The target is an archaeal DUF371 domain-containing protein: MEITIVGTGHKNINATHKTTLEITKEPYLTPTGDCIVGINIDKSMVDFSEEIREKIRSSDKIIVEIIVGDLKETIVGKGHKDLILNHPTDIVIRKSNFICPRTLIINADKSANDLNREIVERLKKGENLIFKIIIL

The starting binder is a nanobody, numbered sequentially along its chain: QVQLVESGGGLVQPGGRLRLSCAASGFTSPIEGTQWYRQSPGTERELVAAIEGAKGYTDYGDSVKGRFTISRDNAKTTVYLEMNSLKPEDTATYYCSAVEGLEQYWGRGTQVTVSS

A model of the two together, with the target as the first chain:
Amino acid sequence: MEITIVGTGHKNINATHKTTLEITKEPYLTPTGDCIVGINIDKSMVDFSEEIREKIRSSDKIIVEIIVGDLKETIVGKGHKDLILNHPTDIVIRKSNFICPRTLIINADKSANDLNREIVERLKKGENLIFKIIIL
Amino acid sequence: QVQLVESGGGLVQPGGRLRLSCAASGFTSPIEGTQWYRQSPGTERELVAAIEGAKGYTDYGDSVKGRFTISRDNAKTTVYLEMNSLKPEDTATYYCSAVEGLEQYWGRGTQVTVSS
Repeated sequence: MEITIVGTGHKNINATHKTTLEITKEPYLTPTGDCIVGINIDKSMVDFSEEIREKIRSSDKIIVEIIVGDLKETIVGKGHKDLILNHPTDIVIRKSNFICPRTLIINADKSANDLNREIVERLKKGENLIFKIIIL
Repeated sequence: QVQLVESGGGLVQPGGRLRLSCAASGFTSPIEGTQWYRQSPGTERELVAAIEGAKGYTDYGDSVKGRFTISRDNAKTTVYLEMNSLKPEDTATYYCSAVEGLEQYWGRGTQVTVSS
């Protein structure tokens, strides 16, 4: 099962946060938003079906692909039964076990700081981001 | 040893208010975040509120948004849940939880009962 979310880059994307990675529906980003790697996303977790939410909650392995042009970053984490998965604007990947309404997956192997710097530079130029969620 | 101790639960009438406290001790590295969960008999545990450790972003479950507020003291050793406009469906055992890296710690819980 696969969910595809499309967003845009922004000149203020730094992608330096060591434990999280975020995409958001919000249209703006200041330099202090160091976990955000995409803005203006076309859908958020509020738009998931309950079938999708249950599959995420029960999955031991979830793959997130971040695609910018011909470059791809792969992030692996897992779901958890306590994930809410209905936040209206924000989607957060976490290296930790921390669960809040913004959390998509936990125990991720990468955060914003781990993204390929070529991807980050293209996002800083405003290139589009494809955010794929692959549930195994 | 990590400890989370909840207090402030009790019996309150519908429309009333309570303040829960979670006192944290024994952590050796920065806490990623603190949550309040609740559970009624025969139901699954649900996430009520969360506050992120470093930046203090807060978020809430849909059923309590606008009525409950999570906050913390300046030392970041105590986290609070201010509960307003309480309803009978808020009756539950409330658990404090904190995350340090890959470890999640739980308190024993405090009972909140909303009844006439």

All structures and outcomes below were computed, and none has been checked by experiment.

## Candidate 1: G53->N, L102->D

With G53->N in CDR2 and L102->D in CDR3, the binder was predicted to fall far short of the template, the best design so far (here, the starting nanobody). Binder G53 had made no steady contact, while L102 had rested against target S96. The candidate had no reliable pose, leaving the cause unclear.

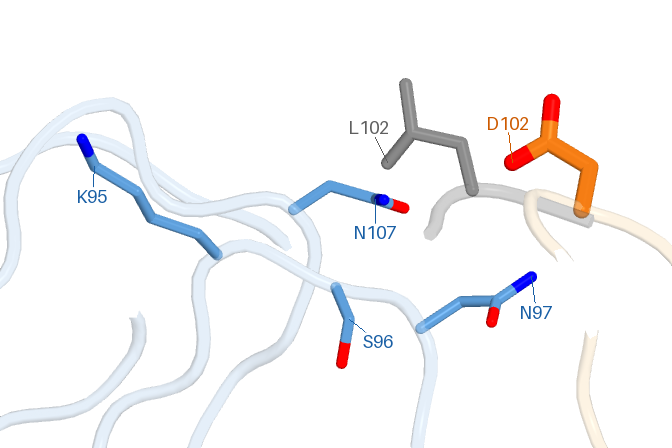
L102->D near target K95, S96 and N97, with the old side chain in gray, the new one in orange and target residues in blue. Only one of the repeated predictions is pictured each time, with dashes for its possible hydrogen bonds; some don't hold up in repeat predictions, and the text doesn't count them.

## Candidate 2: G33->I, V99->I, L102->E

G33->I in CDR1, plus V99->I and L102->E in CDR3, produced much looser predicted binding than the template. Binder G33 had grazed target F98, and V99 had packed against it. Two larger side chains may have crowded that ring, but no dependable pose emerged to show it.

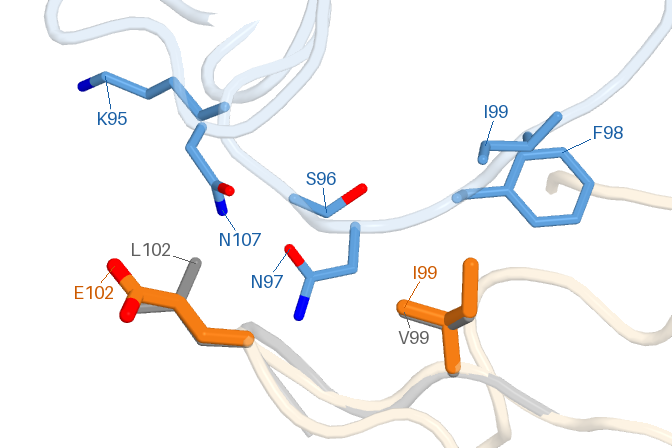
V99->I and L102->E, overlaid on the template's pose near target S96, N97 and F98.

## Candidate 3: E32->Y

Against the template, E32->Y was predicted to leave a much poorer binder. The CDR1 glutamate had lain against target F98, and the tyrosine version could not be placed with confidence. Aromatic rings often pair well, but this spot may not have suited a bulky, rigid one.

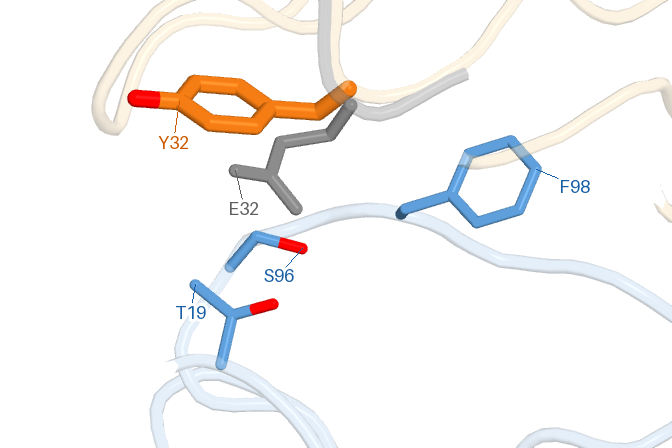
E32->Y, overlaid on the template's pose near target T19, S96 and F98.

## Candidate 4: E32->K, G33->Y, L102->I

Following E32->K, G33->Y and L102->I, predicted binding dropped sharply. The first two reversed a charge and added a ring beside target F98, while the third reshaped the side chain touching target S96. With no credible pose, their effects could not be separated.

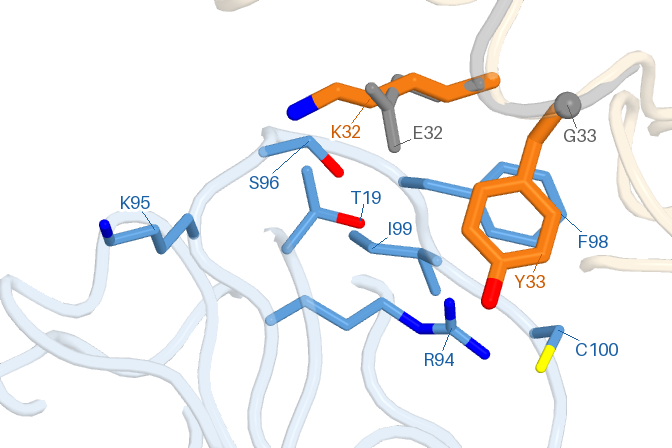
E32->K and G33->Y, overlaid on the template's pose near target T19, R94 and F98.

## Candidate 5: G33->Y, Q35->I

With G33->Y and Q35->I in CDR1, the binder underperformed the template in the prediction. Binder Q35 had packed against target F98 and hydrogen-bonded to the backbone of target I99, a bond that isoleucine's side chain cannot make. Either that loss or the bulk at 33 could have mattered, but the pose was too uncertain to tell.

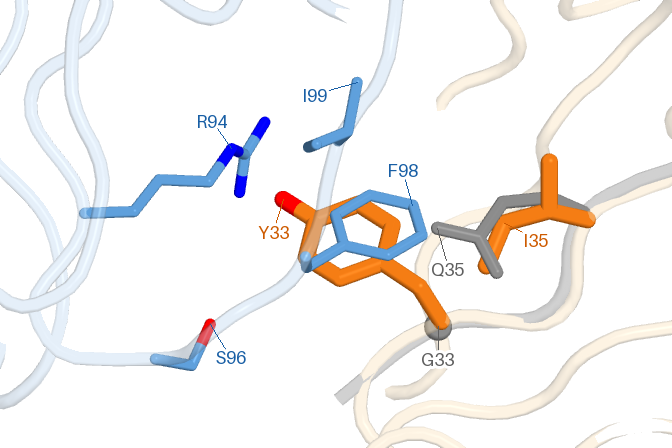
G33->Y and Q35->I, overlaid on the template's pose near target F98 and I99.

## Candidate 6: E52->Y, K55->R, D59->E

E52->Y, K55->R and D59->E, all in CDR2, produced far weaker modelled binding than the template. Binder E52 had touched target F98 and formed a salt bridge with target R102. Binder D59 had rested on target P101, and K55 had no steady partner. Tyrosine removed the bridging charge, a plausible cost, although no trustworthy pose was available to confirm it.

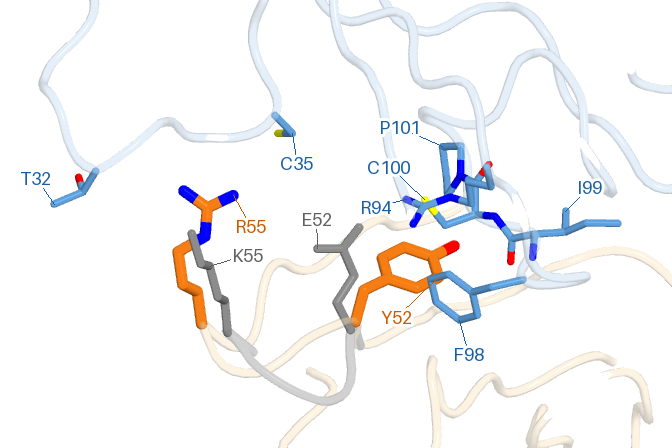
E52->Y and K55->R, overlaid on the template's pose near target C35, R94 and F98.

## Candidate 7: E52->D, V99->Y

Against the template, E52->D and V99->Y were predicted to leave binding about the same. The shorter acid kept the salt bridge to target R102, added one to R94, and packed on C100 instead of F98. Binder Y99 reached beyond target F98 to S96 and N97, and binder Y57 met target H87. The extra contacts brought no net gain, so the template stayed.

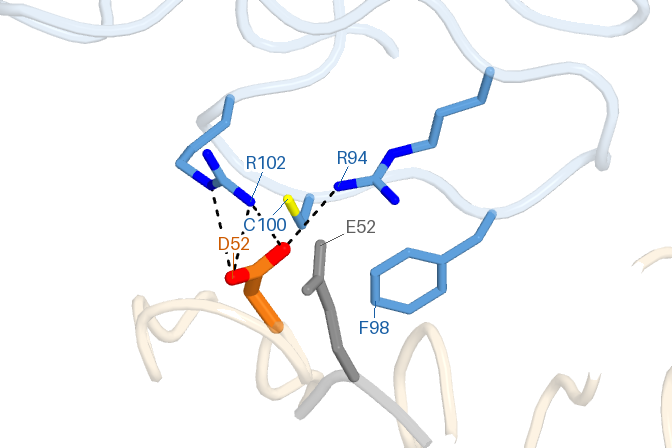
E52->D among target R94, F98, C100 and R102.

## Candidate 8: Q35->D, D59->S, L102->E

Following Q35->D, D59->S and L102->E, predicted binding was essentially unaltered. Binder D35 still touched target F98 but lost the hydrogen bond to I99, and binder S59 still lay on target P101. Binder E102 traded packing on target S96 for a backbone hydrogen bond to N97. In this combination, neither the glutamine's bond nor the charge at 59 was essential. The template was kept.

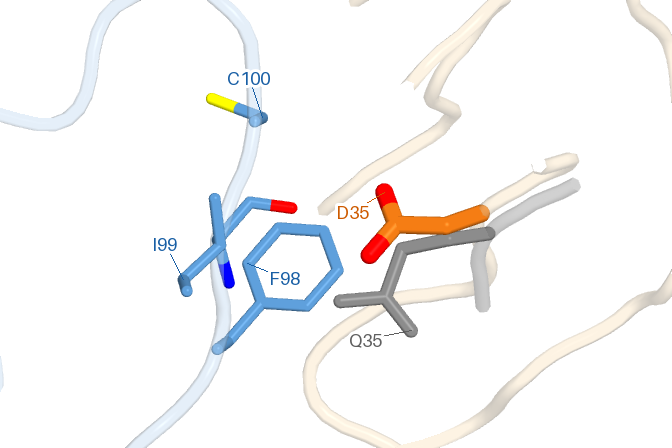
Q35->D beside target F98, I99 and C100.

## Candidate 9: T34->S, E52->L, D59->V

With T34->S, E52->L and D59->V in place, the binder was predicted to trail the template badly. Binder T34 had only brushed target F98. The other two substitutions made CDR2 acids hydrophobic, removing the salt bridge partner of target R102. No convincing pose emerged, but losing the acid at 52 had now twice accompanied a large drop.

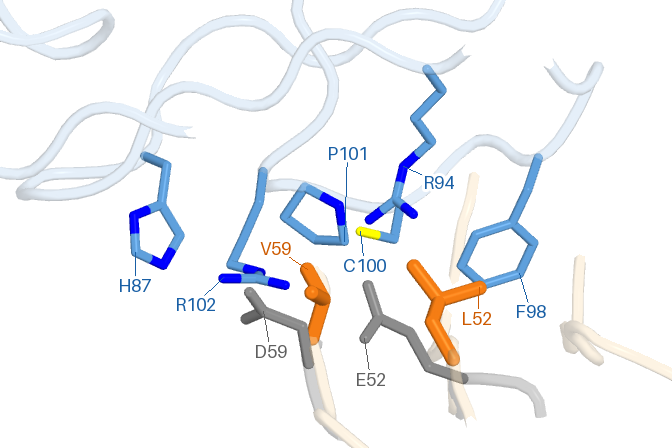
E52->L and D59->V, overlaid on the template's pose near target R94, P101 and R102.

## Candidate 10: D59->I, L102->F

D59->I and L102->F produced looser predicted binding than the template. Binder position 59 moved from target P101 to I84 and I99, and position 102 from target S96 to T19 and K95. Binder E32 and Y57 gained hydrogen bonds to target T19 and H87, respectively. The changed partners suggested a shifted binder, though the contacts did not explain why it fared worse.

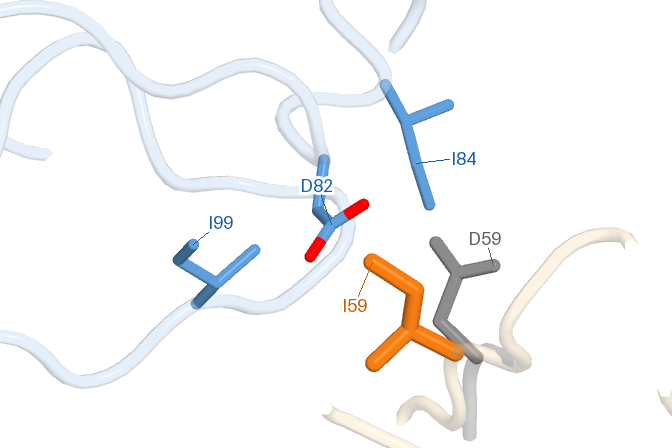
D59->I near target D82, I84 and I99, with the old binder overlaid on the new pose.

## Candidate 11: G101->Y

Against the template, G101->Y was predicted to make little difference. The CDR3 glycine had just grazed target S96, whereas tyrosine reached target T19, and binder Y57 picked up target H87. There seemed to be room for a large side chain, but this ring earned nothing overall and was not retained.

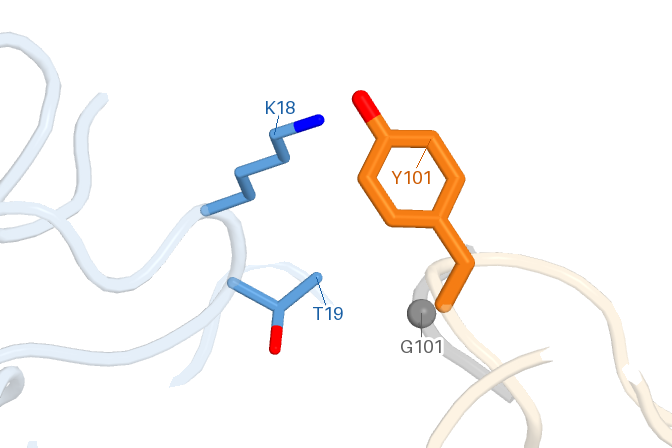
G101->Y near target K18 and T19, with the old binder overlaid on the new pose.

## Candidate 12: Y57->R

Following Y57->R in CDR2, predicted binding was greatly enhanced. The tyrosine had made only glancing contact with target R102. Arginine formed salt bridges with target E22 and D90, both on strands, and packed against R102 despite their like charges. Its long, positive side chain apparently suited this acidic pair well enough to outweigh any repulsion.

The neighbors rearranged too. Binder D59 gained packing and a salt bridge with target R102, while binder E52 lost its contacts with target R102 and F98. This candidate became the template.

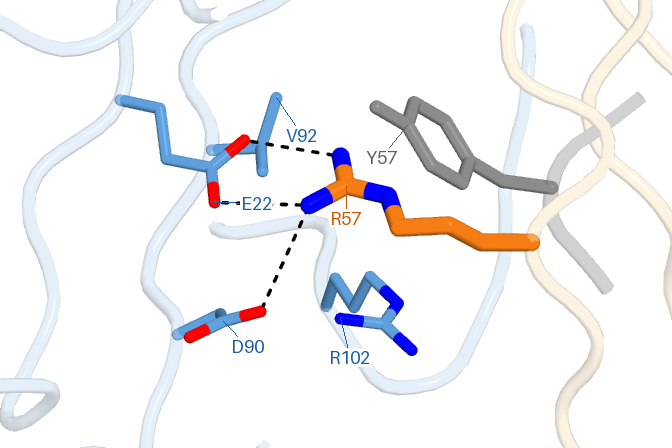
Y57->R among target E22, D90, V92 and R102.

## Candidate 13: D59->N

With D59->N in place, the binder was predicted to perform far below the new template. Asparagine, similar in size but neutral, kept the contact with target P101 and lost both the packing and the salt bridge with R102. Binder E52 resumed its bridge to that arginine without making up the loss.

Serine had been tolerated at 59 in candidate 8, before R57 arrived. The acid probably became important once it had to offset two neighboring arginines, binder R57 and target R102.

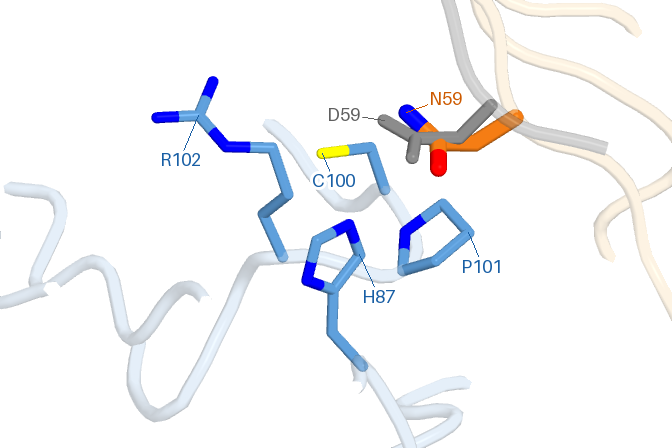
D59->N beside target H87, P101 and R102.

## Candidate 14: E32->S, R57->I

E32->S and R57->I produced much weaker computed binding than the template, and no well-defined pose. Binder E32 had packed on target S96 and F98, and R57 had bridged target E22 and D90. Isoleucine cannot form those salt bridges, making it the likelier cause, though serine may have contributed.

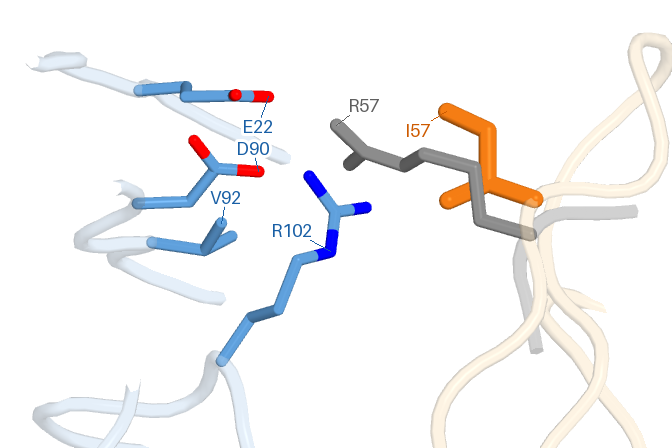
R57->I near target E22, D90, V92 and R102.

## Candidate 15: I51->A, G101->L

Against the template, I51->A in CDR2 and G101->L in CDR3 were predicted to yield a better binder. Position 51 remained in only faint contact with target F98. Leucine kept the backbone hydrogen bond to target N97 that glycine made in this template, and added packing on K95 and S96. Binder E32 also gained contact with target T19. The leucine offered the more visible explanation, but it was not tested alone. Both substitutions entered the template.

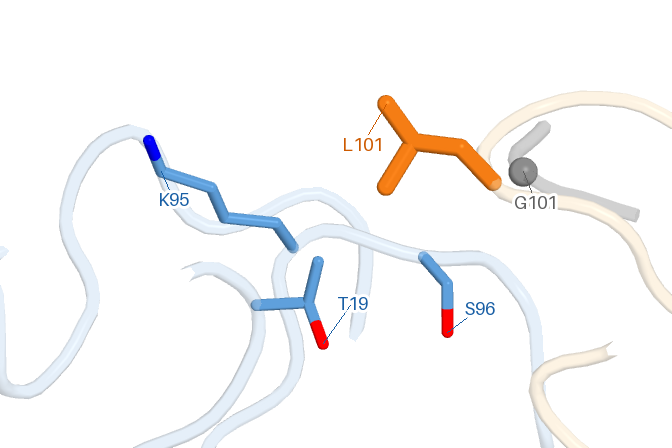
G101->L beside target T19, K95 and S96.

## Candidate 16: T34->F, A51->M, L102->T

Following T34->F, A51->M and L102->T, predicted binding improved over the template. Binder positions 34 and 51 still hardly reached target F98, and position 102 lost its backbone hydrogen bond to target N97, leaving no steady contact. Binder A50, however, now packed on target F98. The larger residues may have adjusted the nanobody's own packing, but the contacts did not settle this. All three were carried forward.

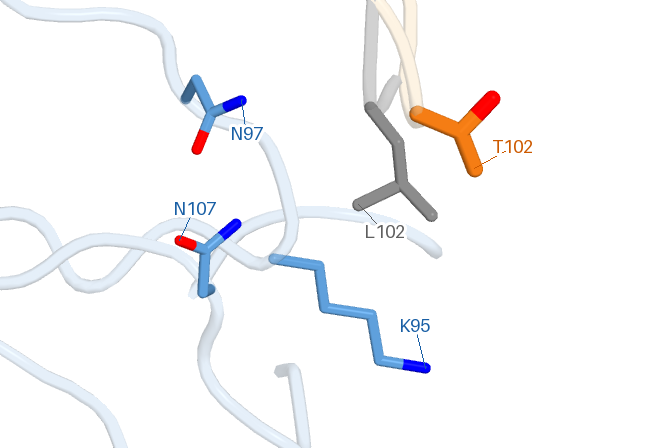
L102->T near target K95, N97 and N107.

## Candidate 17: R57->H

With R57->H in place, the binder was predicted to lag far behind the template. Histidine still touched target R102 but made neither salt bridge to E22 or D90. Binder A50 lost target F98, and binder L101 lost target T19. New contacts from binder L47 to target C100, and from binder E52 to target F98 and R102, did not compensate. Shorter and mostly neutral, histidine probably lacked the reach and charge the acidic pair needed.

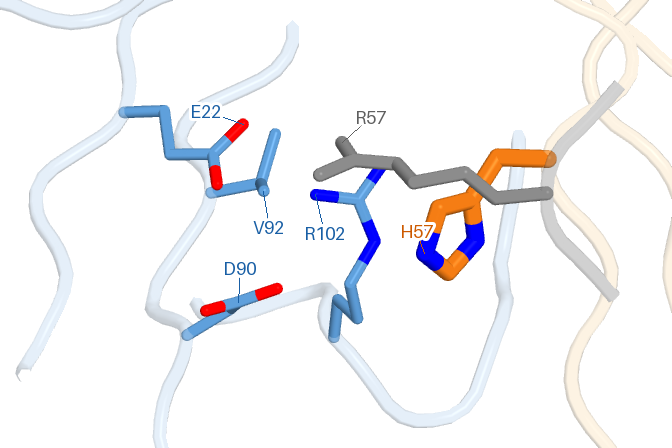
R57->H among target E22, D90, V92 and R102.

## Candidate 18: G33->Y, L101->M

G33->Y and L101->M produced far looser predicted binding than the template, with no reliable pose. Binder L101 had packed on target T19, K95 and S96, and methionine was a fairly conservative replacement. Suspicion fell more on the bulk added beside target F98, since every candidate that enlarged binder G33 had lost ground, although none changed it alone.

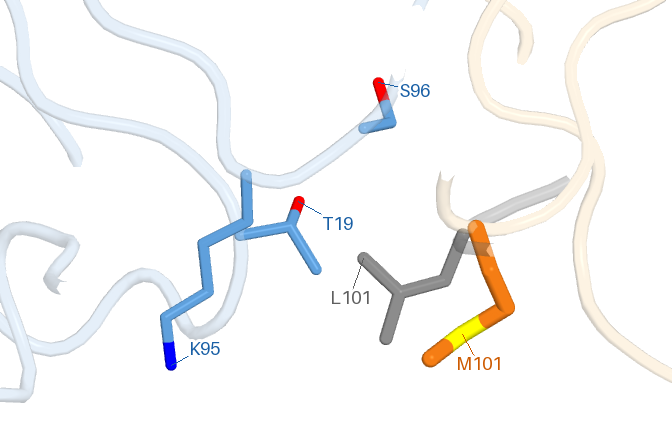
L101->M, overlaid on the template's pose near target T19, K95 and S96.

## What the predictions favor

The best design was candidate 16, which differed from the start by T34->F, I51->M, Y57->R, G101->L and L102->T. It had a confidently modelled interface and was predicted to bind far better than the starting nanobody.

Its sequence: QVQLVESGGGLVQPGGRLRLSCAASGFTSPIEGFQWYRQSPGTERELVAAMEGAKGRTDYGDSVKGRFTISRDNAKTTVYLEMNSLKPEDTATYYCSAVELTEQYWGRGTQVTVSS

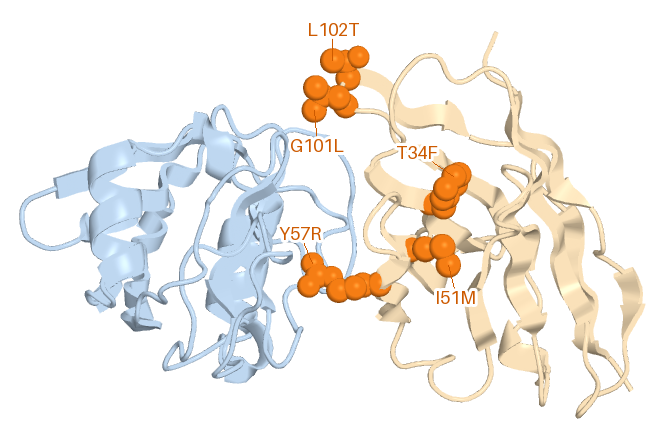
The final complex, with the target in pale blue, the binder in pale orange and side chains that differ from the start as orange spheres.

The predictions favor, above all, matched charges in CDR2: arginine at binder 57 to reach target E22 and D90, paired with aspartate at 59 to engage target R102. An acid also appears preferable at 52, which ended up bridging target R94. Binder K55 and framework R45 formed further salt bridges with target D34 and D82, though their value was not isolated.

The rest of the interface centered on the target loop around F98. Binder Q35, A50 and V99 packed on that ring, L101 covered target T19, K95 and S96, and E32 hydrogen-bonded to target T19. Here the predictions favor mostly modest side chains, including leucine at 101, while 102 needed no steady contact. Phenylalanine at 34 and methionine at 51 are supported only as part of a group.

The clearest things to avoid are tyrosine at binder 32, histidine in place of R57, and neutralizing D59 once R57 is present. Enlarging G33 or putting a bulky, uncharged residue at 52 also looks unfavorable, though that evidence came only from combined substitutions.